The target is a nuclear transport factor 2 family protein from Halieaceae.

Target sequence: MNKLEQRLEEMEQQLRHLRAEQAIRQLKARYLNACDRQDPEAVRACFAEGEVIIDMSYFGQCHNRDEFVDGIFVPRGCHDYVLDMHHCANPEIEVLDEQQARGTWSLNYRNINTRDQTLTLLSALYHDEYRCIDGDWKISRSRTEYRTVLSCSYAPGTLEVNIAARSLAQVD

Starting minibinder sequence: SELIKEIIEEAKESLERIAKRFPESAAKLRKLFDKFMERRSEVESILKHFRDFLKRAESMPEREVIRGLVLWNKLM

Co-folded model of the target and the binder:
Amino acid sequence: MNKLEQRLEEMEQQLRHLRAEQAIRQLKARYLNACDRQDPEAVRACFAEGEVIIDMSYFGQCHNRDEFVDGIFVPRGCHDYVLDMHHCANPEIEVLDEQQARGTWSLNYRNINTRDQTLTLLSALYHDEYRCIDGDWKISRSRTEYRTVLSCSYAPGTLEVNIAARSLAQVD
Amino acid sequence: SELIKEIIEEAKESLERIAKRFPESAAKLRKLFDKFMERRSEVESILKHFRDFLKRAESMPEREVIRGLVLWNKLM
């Protein structure tokens, strides 16, 4: 292999890794946007087929995308009175090879429940693994690490704090 | 159904074992459990996950049990 061919191969590999990182950023955003607009098929499409570990900490584990979408997301999250917003920031993404990557994300989550008149602010970390399958990056494992929660009841002119994680920890 | 009744009974048994470990918080723990169970007809599909959480919670620190029960009520 001559020197020019070797340089082209190195540049192509660097470009593939940069494109993988960008695709993973788009994948994560696409997943969270699909959750917020309550689109089950778009959510399902963000996960790999077959065995996928979705570790929801206190809420248990799902072992494939269908268990998560059909067993959790739809019955809990897809109601007109559920107003969600998921914003992830501060990604640390590591592309391991052409087919595997991982990333951590900080989650800023807000829920408004108009039936119960509650506001919930939650922070968490996502610890994700990704696989590239037929040229498409998919979530192949995701673990949620819950950090803080603040829940309030709202009324005109008033927010009443119901639960704050730090307040509960002070009792301990 | 009879399966649902068994899941609820197992969850309650785990809660009461947890309450024994944390007597000063027992009323709070029962209140959080009862609040979630008021919604059981809406959350029937996830009751087995709730039972399984309470089983794991038997060995958790008090802070984590309370945090988990709060999150169950607010997110599920």
């Amino acid at each position: 292999m001559n020197k020019l061919e070797q340089r082209l191969e190195e540049m192509e590999q660097q470009l593939r890794h940069l494109r993988a990182e960008q695709a993973i950023r788009q994948l994560k955003a696409r997943y969270l946007n699909a959750c917020d607009r309550q689109d089950p098929e778009a959510v399902r499409a963000c996960f790999a087929e077959g065995e996928v570990i979705i570790d929801m900490s206190y809420f248990g584990q799902c072992h494939n995308r269908d268990e998560f979408v059909d067993g959790i997301f739809v019955p809990r999250g897809c109601h007109d009175y559920v107003l969600d917003m998921h914003h992830c920031a501060n990604p640390e993404i590591e592309v391991l090879d052409e087919q595997q990557a991982r990333g951590t994300w900080s989650l800023n989550y807000r829920n408004i429940n108009t039936r119960d008149q509650t506001l919930t602010l939650l922070s968490a970390l996502y610890h994700d693994e990704y696989r590239c399958i037929d040229g498409d990056w998919k979530i192949s494992r995701s673990r949620t690490e819950y950090r803080t929660v603040l829940s309030c009841s709202y009324a005109p002119g008033t927010l009443e704090v119901n639960i704050a994680a730090r307040s509960l920890a002070q009792v301990d | 159904s009879e399966l649902i009744k068994e899941i609820i009974e197992e969850a309650k048994e785990s809660l009461e074992r947890i309450a024994k470990r944390f007597p000063e918080s027992a009323a709070k723990l029962r209140k959080l459990f009862d609040k979630f169970m008021e919604r059981r007809s809406e959350v029937e599909s996830i009751l087995k996950h709730f039972r399984d959480f309470l089983k794991r919670a038997e060995s958790m620190p008090e802070r984590e049990v309370i945090r988990g029960l709060v999150l169950w009520n607010k997110l599920m």

Every gain, loss or tie in binding described here is a computed estimate rather than a measurement, as is every structure.

## Variant 1: M76R

Predicted affinity for the target increases with M76R, relative to the starting design. The methionine at the binder's C-terminus lies against target F59 and I72, whereas the arginine only grazes target R76. Elsewhere, binder R39 gains a salt bridge to target D116, binder V43 meets target P75, and binder S45 hydrogen-bonds to the backbone of target G71, while binder E42 loses its salt bridge to target R115. The benefit may come from this wider rearrangement. M76R is carried forward in the running best.

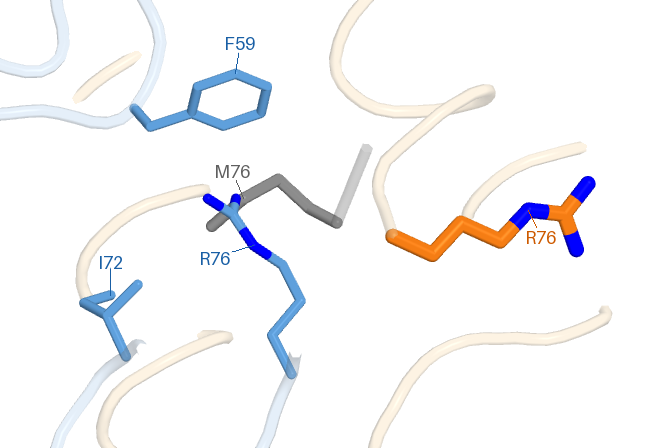
M76R near target F59, I72 and R76, with the old side chain in gray, the new one in orange and target residues in blue. Each close-up shows one of several predicted models, with close polar atoms joined by dashes; the text counts only contacts that most of the models share.

## Variant 2: R40K

In terms of predicted binding, R40K is a large step backward from the running best. Neither arginine nor lysine makes a lasting contact with the target from this binder loop position, and the positive charge is conserved. The contacts do not explain the loss.

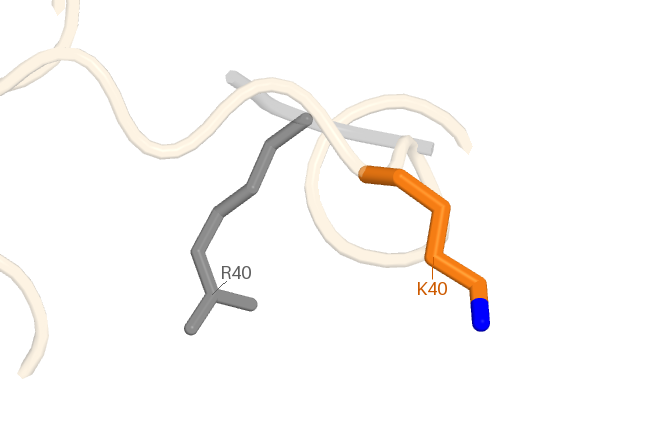
R40K, with the old binder laid onto the new pose and no target residue close enough to be drawn.

## Variant 3: R76S

The computed effect of R76S on binding is strongly negative. The terminal serine rests against target R76, which the arginine only brushes, but binder I46 loses its packing with target I72, and binder H49 loses its hydrogen bond to the backbone of target F59. The terminal residue may influence how helix 3 sits on the target.

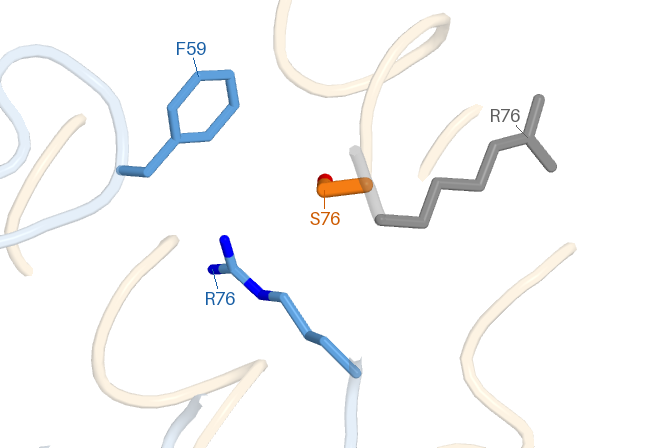
R76S on the binder, with target F59 and R76.

## Variant 4: L71Y

Built from the running best, the L71Y variant is predicted to be much the weaker binder. The leucine on helix 4 nestles among target Y58, F59, Y146 and L168; with tyrosine, the binder cannot be placed reliably. A plausible reading is that this largely aromatic patch fits a leucine but has no room for a longer, rigid ring with a polar hydroxyl.

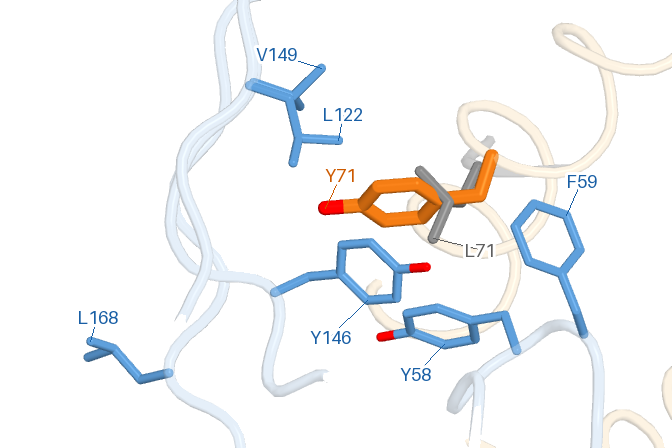
L71Y among target Y58, F59, L122, Y146, V149 and L168.

## Variant 5: R56V

Modelled affinity falls sharply from that of the running best following R56V. The arginine reaches from helix 3 to hydrogen-bond with the backbone of target S57 and Y58, while valine keeps no consistent contact. Its short, nonpolar side chain cannot donate hydrogen bonds, which probably accounts for part of the loss.

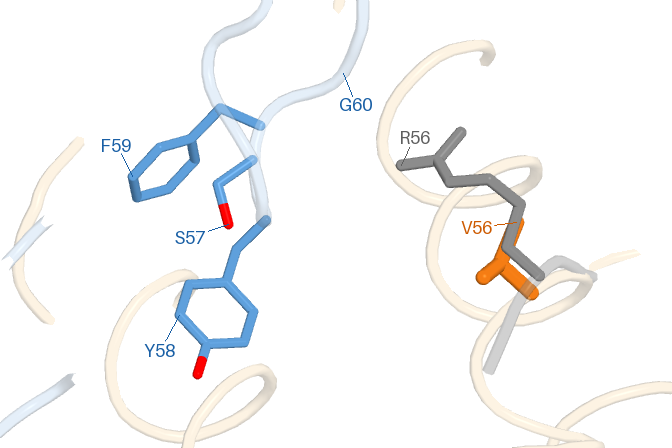
R56V beside target S57, Y58, F59 and G60.

## Variant 6: S45L

For expected binding, S45L is a major setback relative to the running best. The serine on helix 3 sits against target G71 and hydrogen-bonds to its backbone. The leucine variant yields no dependable binding arrangement. Leucine lacks the hydroxyl and may also be too bulky for so close an approach to the target helix.

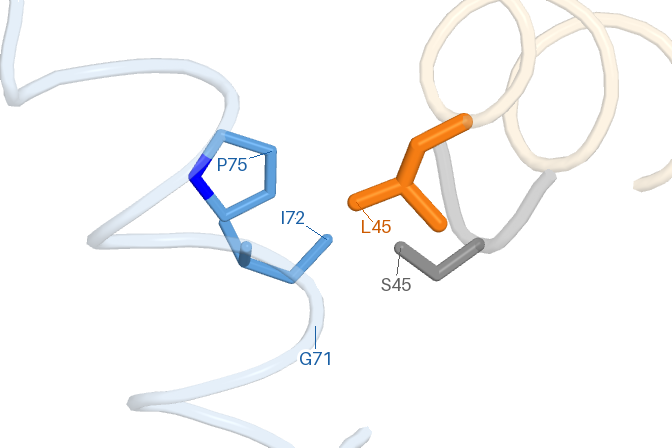
S45L near target G71, I72 and P75, with the variant laid onto the earlier design's pose.

## Variant 7: I66K

I66K has a strongly negative effect on predicted binding. The isoleucine on helix 4 only skims target L168, A169 and V171, yet with lysine the binder's position on the target becomes uncertain. Such light contacts explain little, though the binder may need a nonpolar residue here for its own packing.

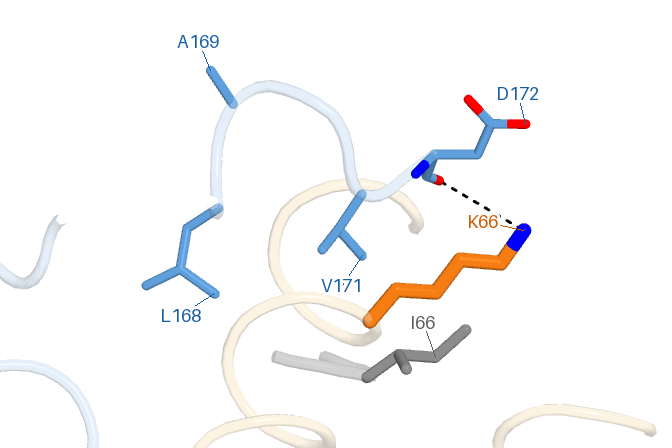
I66K near target L168, A169, V171 and D172.

## Variant 8: V43I

The V43I variant, made from the running best, is computed to bind far more weakly. Valine and isoleucine both lie against target P75 from this binder loop, so the contacts offer no clear cause. A fit too snug for the extra carbon is one possibility.

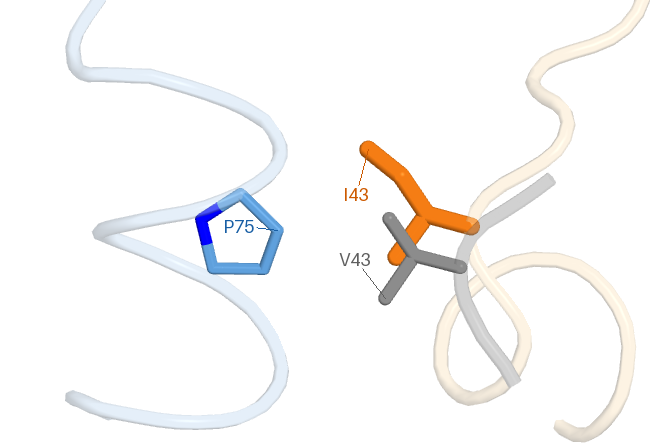
V43I next to target P75.

## Variant 9: R56W

With the running best as reference, expected affinity decreases greatly after R56W. The mutation removes the arginine that hydrogen-bonds to the backbone of target S57 and Y58, and no trustworthy model of the complex emerges. Bulk alone seems a poor substitute for a flexible side chain with donors at its tip.

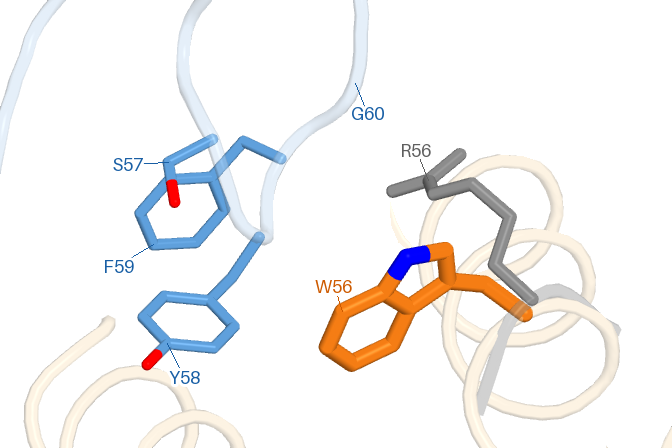
R56W beside target S57, Y58, F59 and G60, with the variant laid onto the earlier design's pose.

## Variant 10: R56T

In modelled binding, R56T is a step down from the running best. Threonine has a hydroxyl but holds no stable contact with the target, presumably because it falls short of the S57 and Y58 backbone that arginine reaches. Binder R76 gains a salt bridge to target D116, which apparently does not make up the difference.

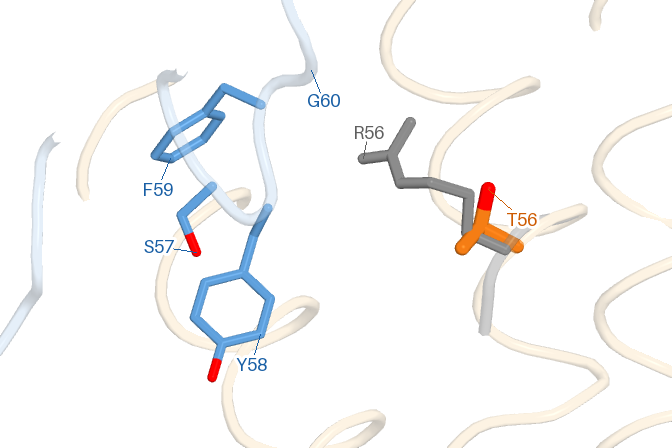
R56T with target S57, Y58, F59 and G60.

## Variant 11: R56H

The predicted effect of R56H on binding is negative. Histidine also gives up the hydrogen bonds to the backbone of target S57 and Y58 and finds no regular partner. Together with valine, tryptophan and threonine, it suggests that this site depends on arginine's combination of reach and hydrogen-bond donors.

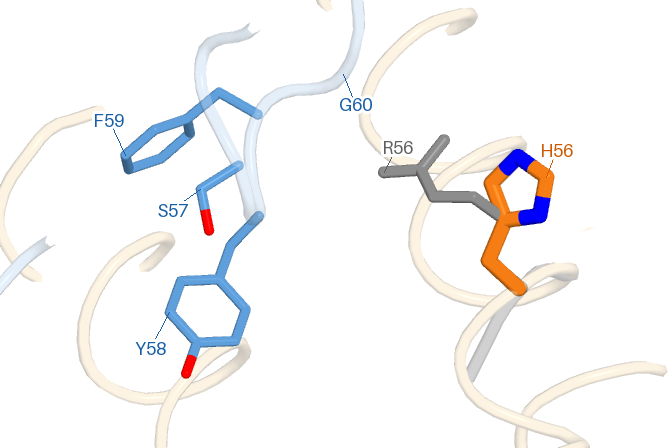
R56H alongside target S57, Y58, F59 and G60.

## Variant 12: R67I

Derived from the running best, the R67I variant is predicted to be much the stronger binder. The arginine on helix 4 hydrogen-bonds to target Y58 and the Y146 backbone, and lies against target Y58, L168 and A169. Isoleucine instead fits against target Y58, A165 and S167, and the binder shifts position.

Binder R39 now rests on target R115 and hydrogen-bonds to its backbone, and binder E64 meets target S167. Packing is lost between binder K74 and target S151, and between binder L75 and target F59. A compact hydrophobic side chain may suit the surface beside target Y58 better than a long charged one, letting the binder settle differently. R67I joins M76R in the running best.

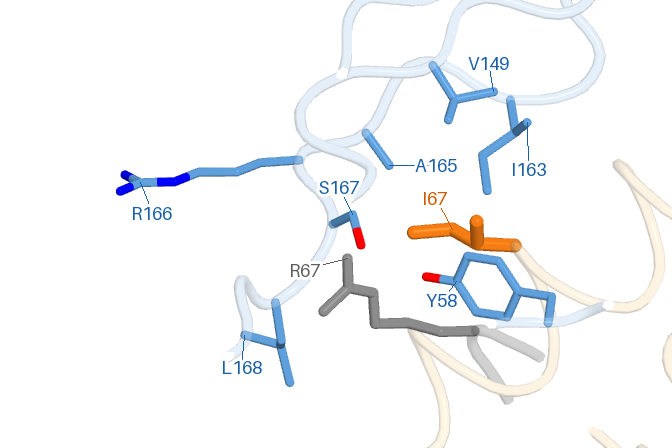
R67I among target Y58, V149, I163, A165, R166, S167 and L168.

## Variant 13: R76M

Computed affinity decreases from the running best when R76M restores the original terminal residue. In the shifted complex, binder R76 forms a salt bridge with target D116, despite the nearby positive charge of target R115. Methionine trades this for packing against target R76. Binder R63 and E64 gain contact with target A165 and A169, respectively, while binder L71 and K74 lose target V149 and N111. Arginine is favored over methionine in both backgrounds, although its salt bridge could explain only this comparison.

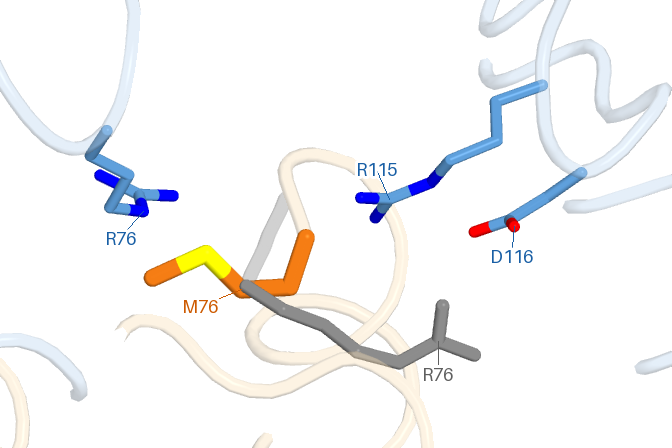
R76M on the binder, with target R76, R115 and D116.

## Variant 14: W72F

As far as predicted binding goes, W72F is a large loss against the running best. The tryptophan on helix 4 hydrogen-bonds to the backbone of target Y58 and presses on target F59 and R76. Phenylalanine, smaller and without the indole NH, retains only F59. Binder R39 also loses its hold on target R115 and D116. New packing by binder H49, I66 and I67 appears insufficient to compensate.

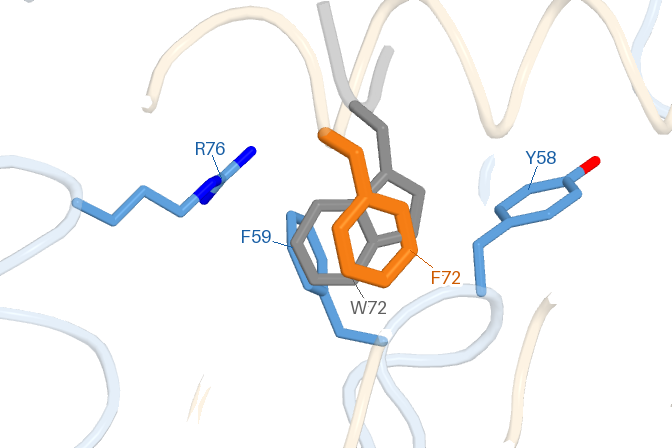
W72F near target Y58, F59 and R76.

## Variant 15: I66K

The modelled effect of I66K on binding, now with R67I present, is strongly negative. Both side chains merely brush target I163. Binder R39 disengages from target R115 and D116, although binder R63 gains packing with target A165 and binder R76 a backbone hydrogen bond with target R115. A large predicted loss in both backgrounds, with so little direct contact, points to a structural role for the isoleucine.

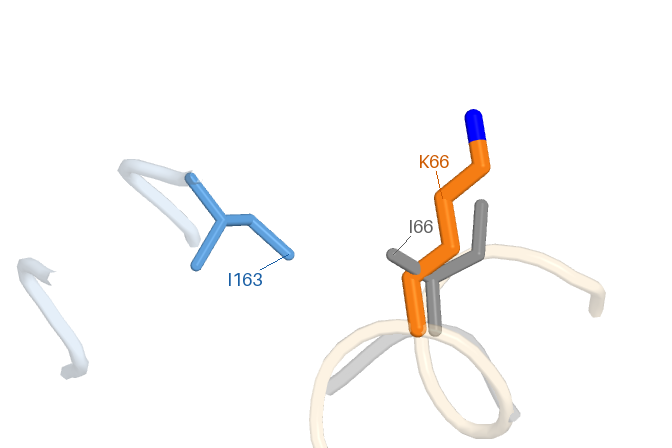
I66K next to target I163.

## Variant 16: K74P

The K74P variant is expected to bind more weakly than the running best from which it is built. At the end of helix 4, the lysine lies along target Y109, N111 and T120, hydrogen-bonds to Y109, and bonds through its backbone to target N113. Proline touches only target T118, and the neighboring binder L75 comes away from target R76. Removing a positive charge near target R76 seems not to repay these losses, and proline may also distort the helix end.

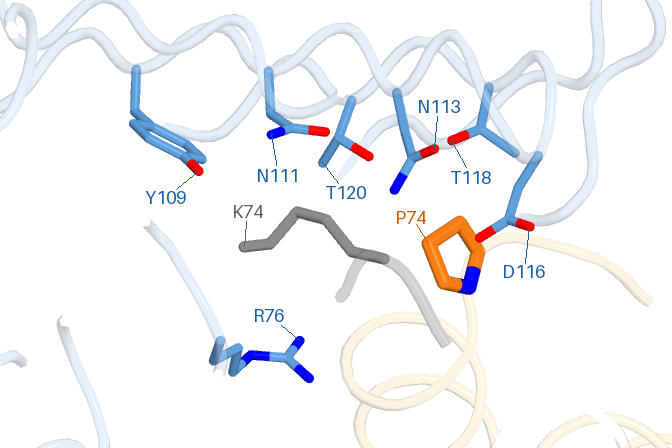
K74P with target R76, Y109, N111, N113, D116, T118 and T120.

## Variant 17: V70A

Following V70A, predicted affinity drops far below that of the running best. The valine on helix 4 makes hydrophobic contact with target I163, which the shorter alanine scarcely reaches. Binder L71 and L75 gain packing with target L122 and F59, respectively, but binder R39 loses its interactions with target R115 and D116. Valine's bulk probably helps seat the helix.

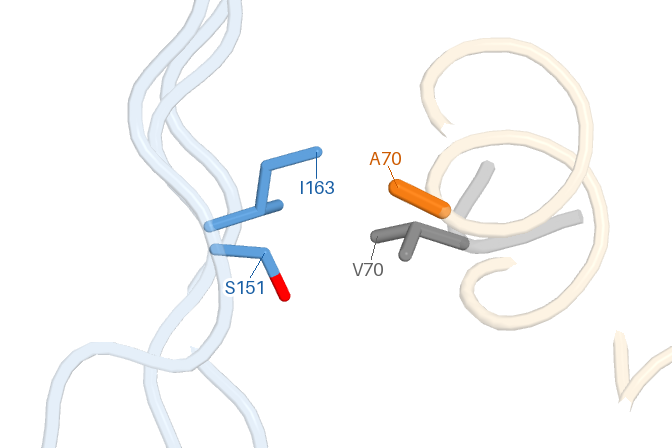
V70A near target S151 and I163.

## Variant 18: I46V

In terms of computed binding, I46V is neither a clear gain nor a clear loss relative to the running best. The isoleucine on helix 3 contacts target I72, P75 and R76, and valine keeps P75 and R76. Binder K74 exchanges target Y109 for T118, while binder L75 picks up target Y109 and N111. These changes may roughly cancel, and the running best keeps I46.

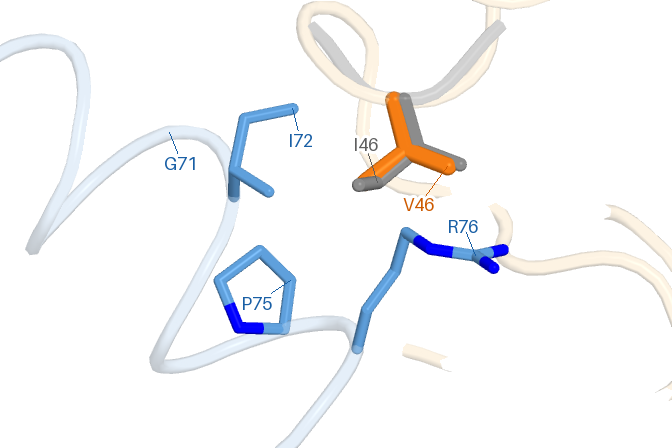
I46V beside target G71, I72, P75 and R76.

## The resulting design

The best design overall is M76R+R67I. It is predicted to bind far better than the starting design, and its interface is modelled with confidence.

Final sequence: SELIKEIIEEAKESLERIAKRFPESAAKLRKLFDKFMERRSEVESILKHFRDFLKRAESMPEREVIIGLVLWNKLR

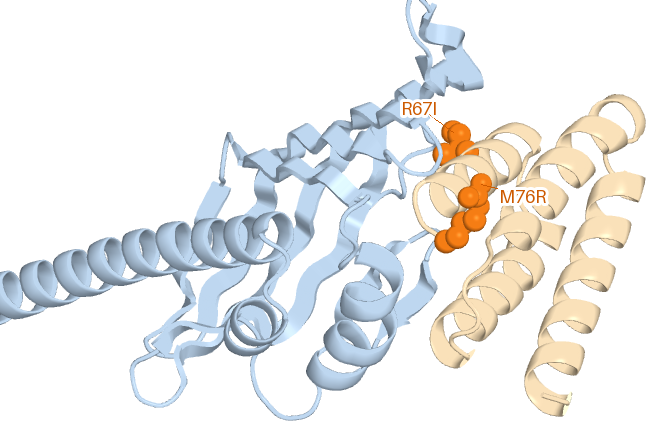
The whole final complex, with the target in pale blue, the binder in pale orange and the side chains that differ from the start as orange spheres.

## What the target wants

The predictions favor a hydrophobic face on binder helix 4, laid across target Y58, F59 and the nearby strands. Isoleucine is preferred to arginine at binder position 67, valine to alanine at 70, and leucine to tyrosine at 71. At 72, tryptophan supplies both packing and a hydrogen bond to the target backbone.

Around that face, they favor polar side chains of suitable length: binder R56 reaching the backbone of target S57 and Y58, a small S45 against target G71, and K74 along target Y109. Binder R39 and R76 both pair with target D116 in the final model, though R39 itself is never mutated. Near target P75, binder position 43 prefers valine to isoleucine, while 46 accepts either.

The predictions argue against added bulk at binder positions 43, 45 and 71, smaller side chains at 70 and 72, proline at 74, and replacing arginine at 56 or 76. They also disfavor lysine at 40 and 66, so a position with little or no target contact is not necessarily free to change.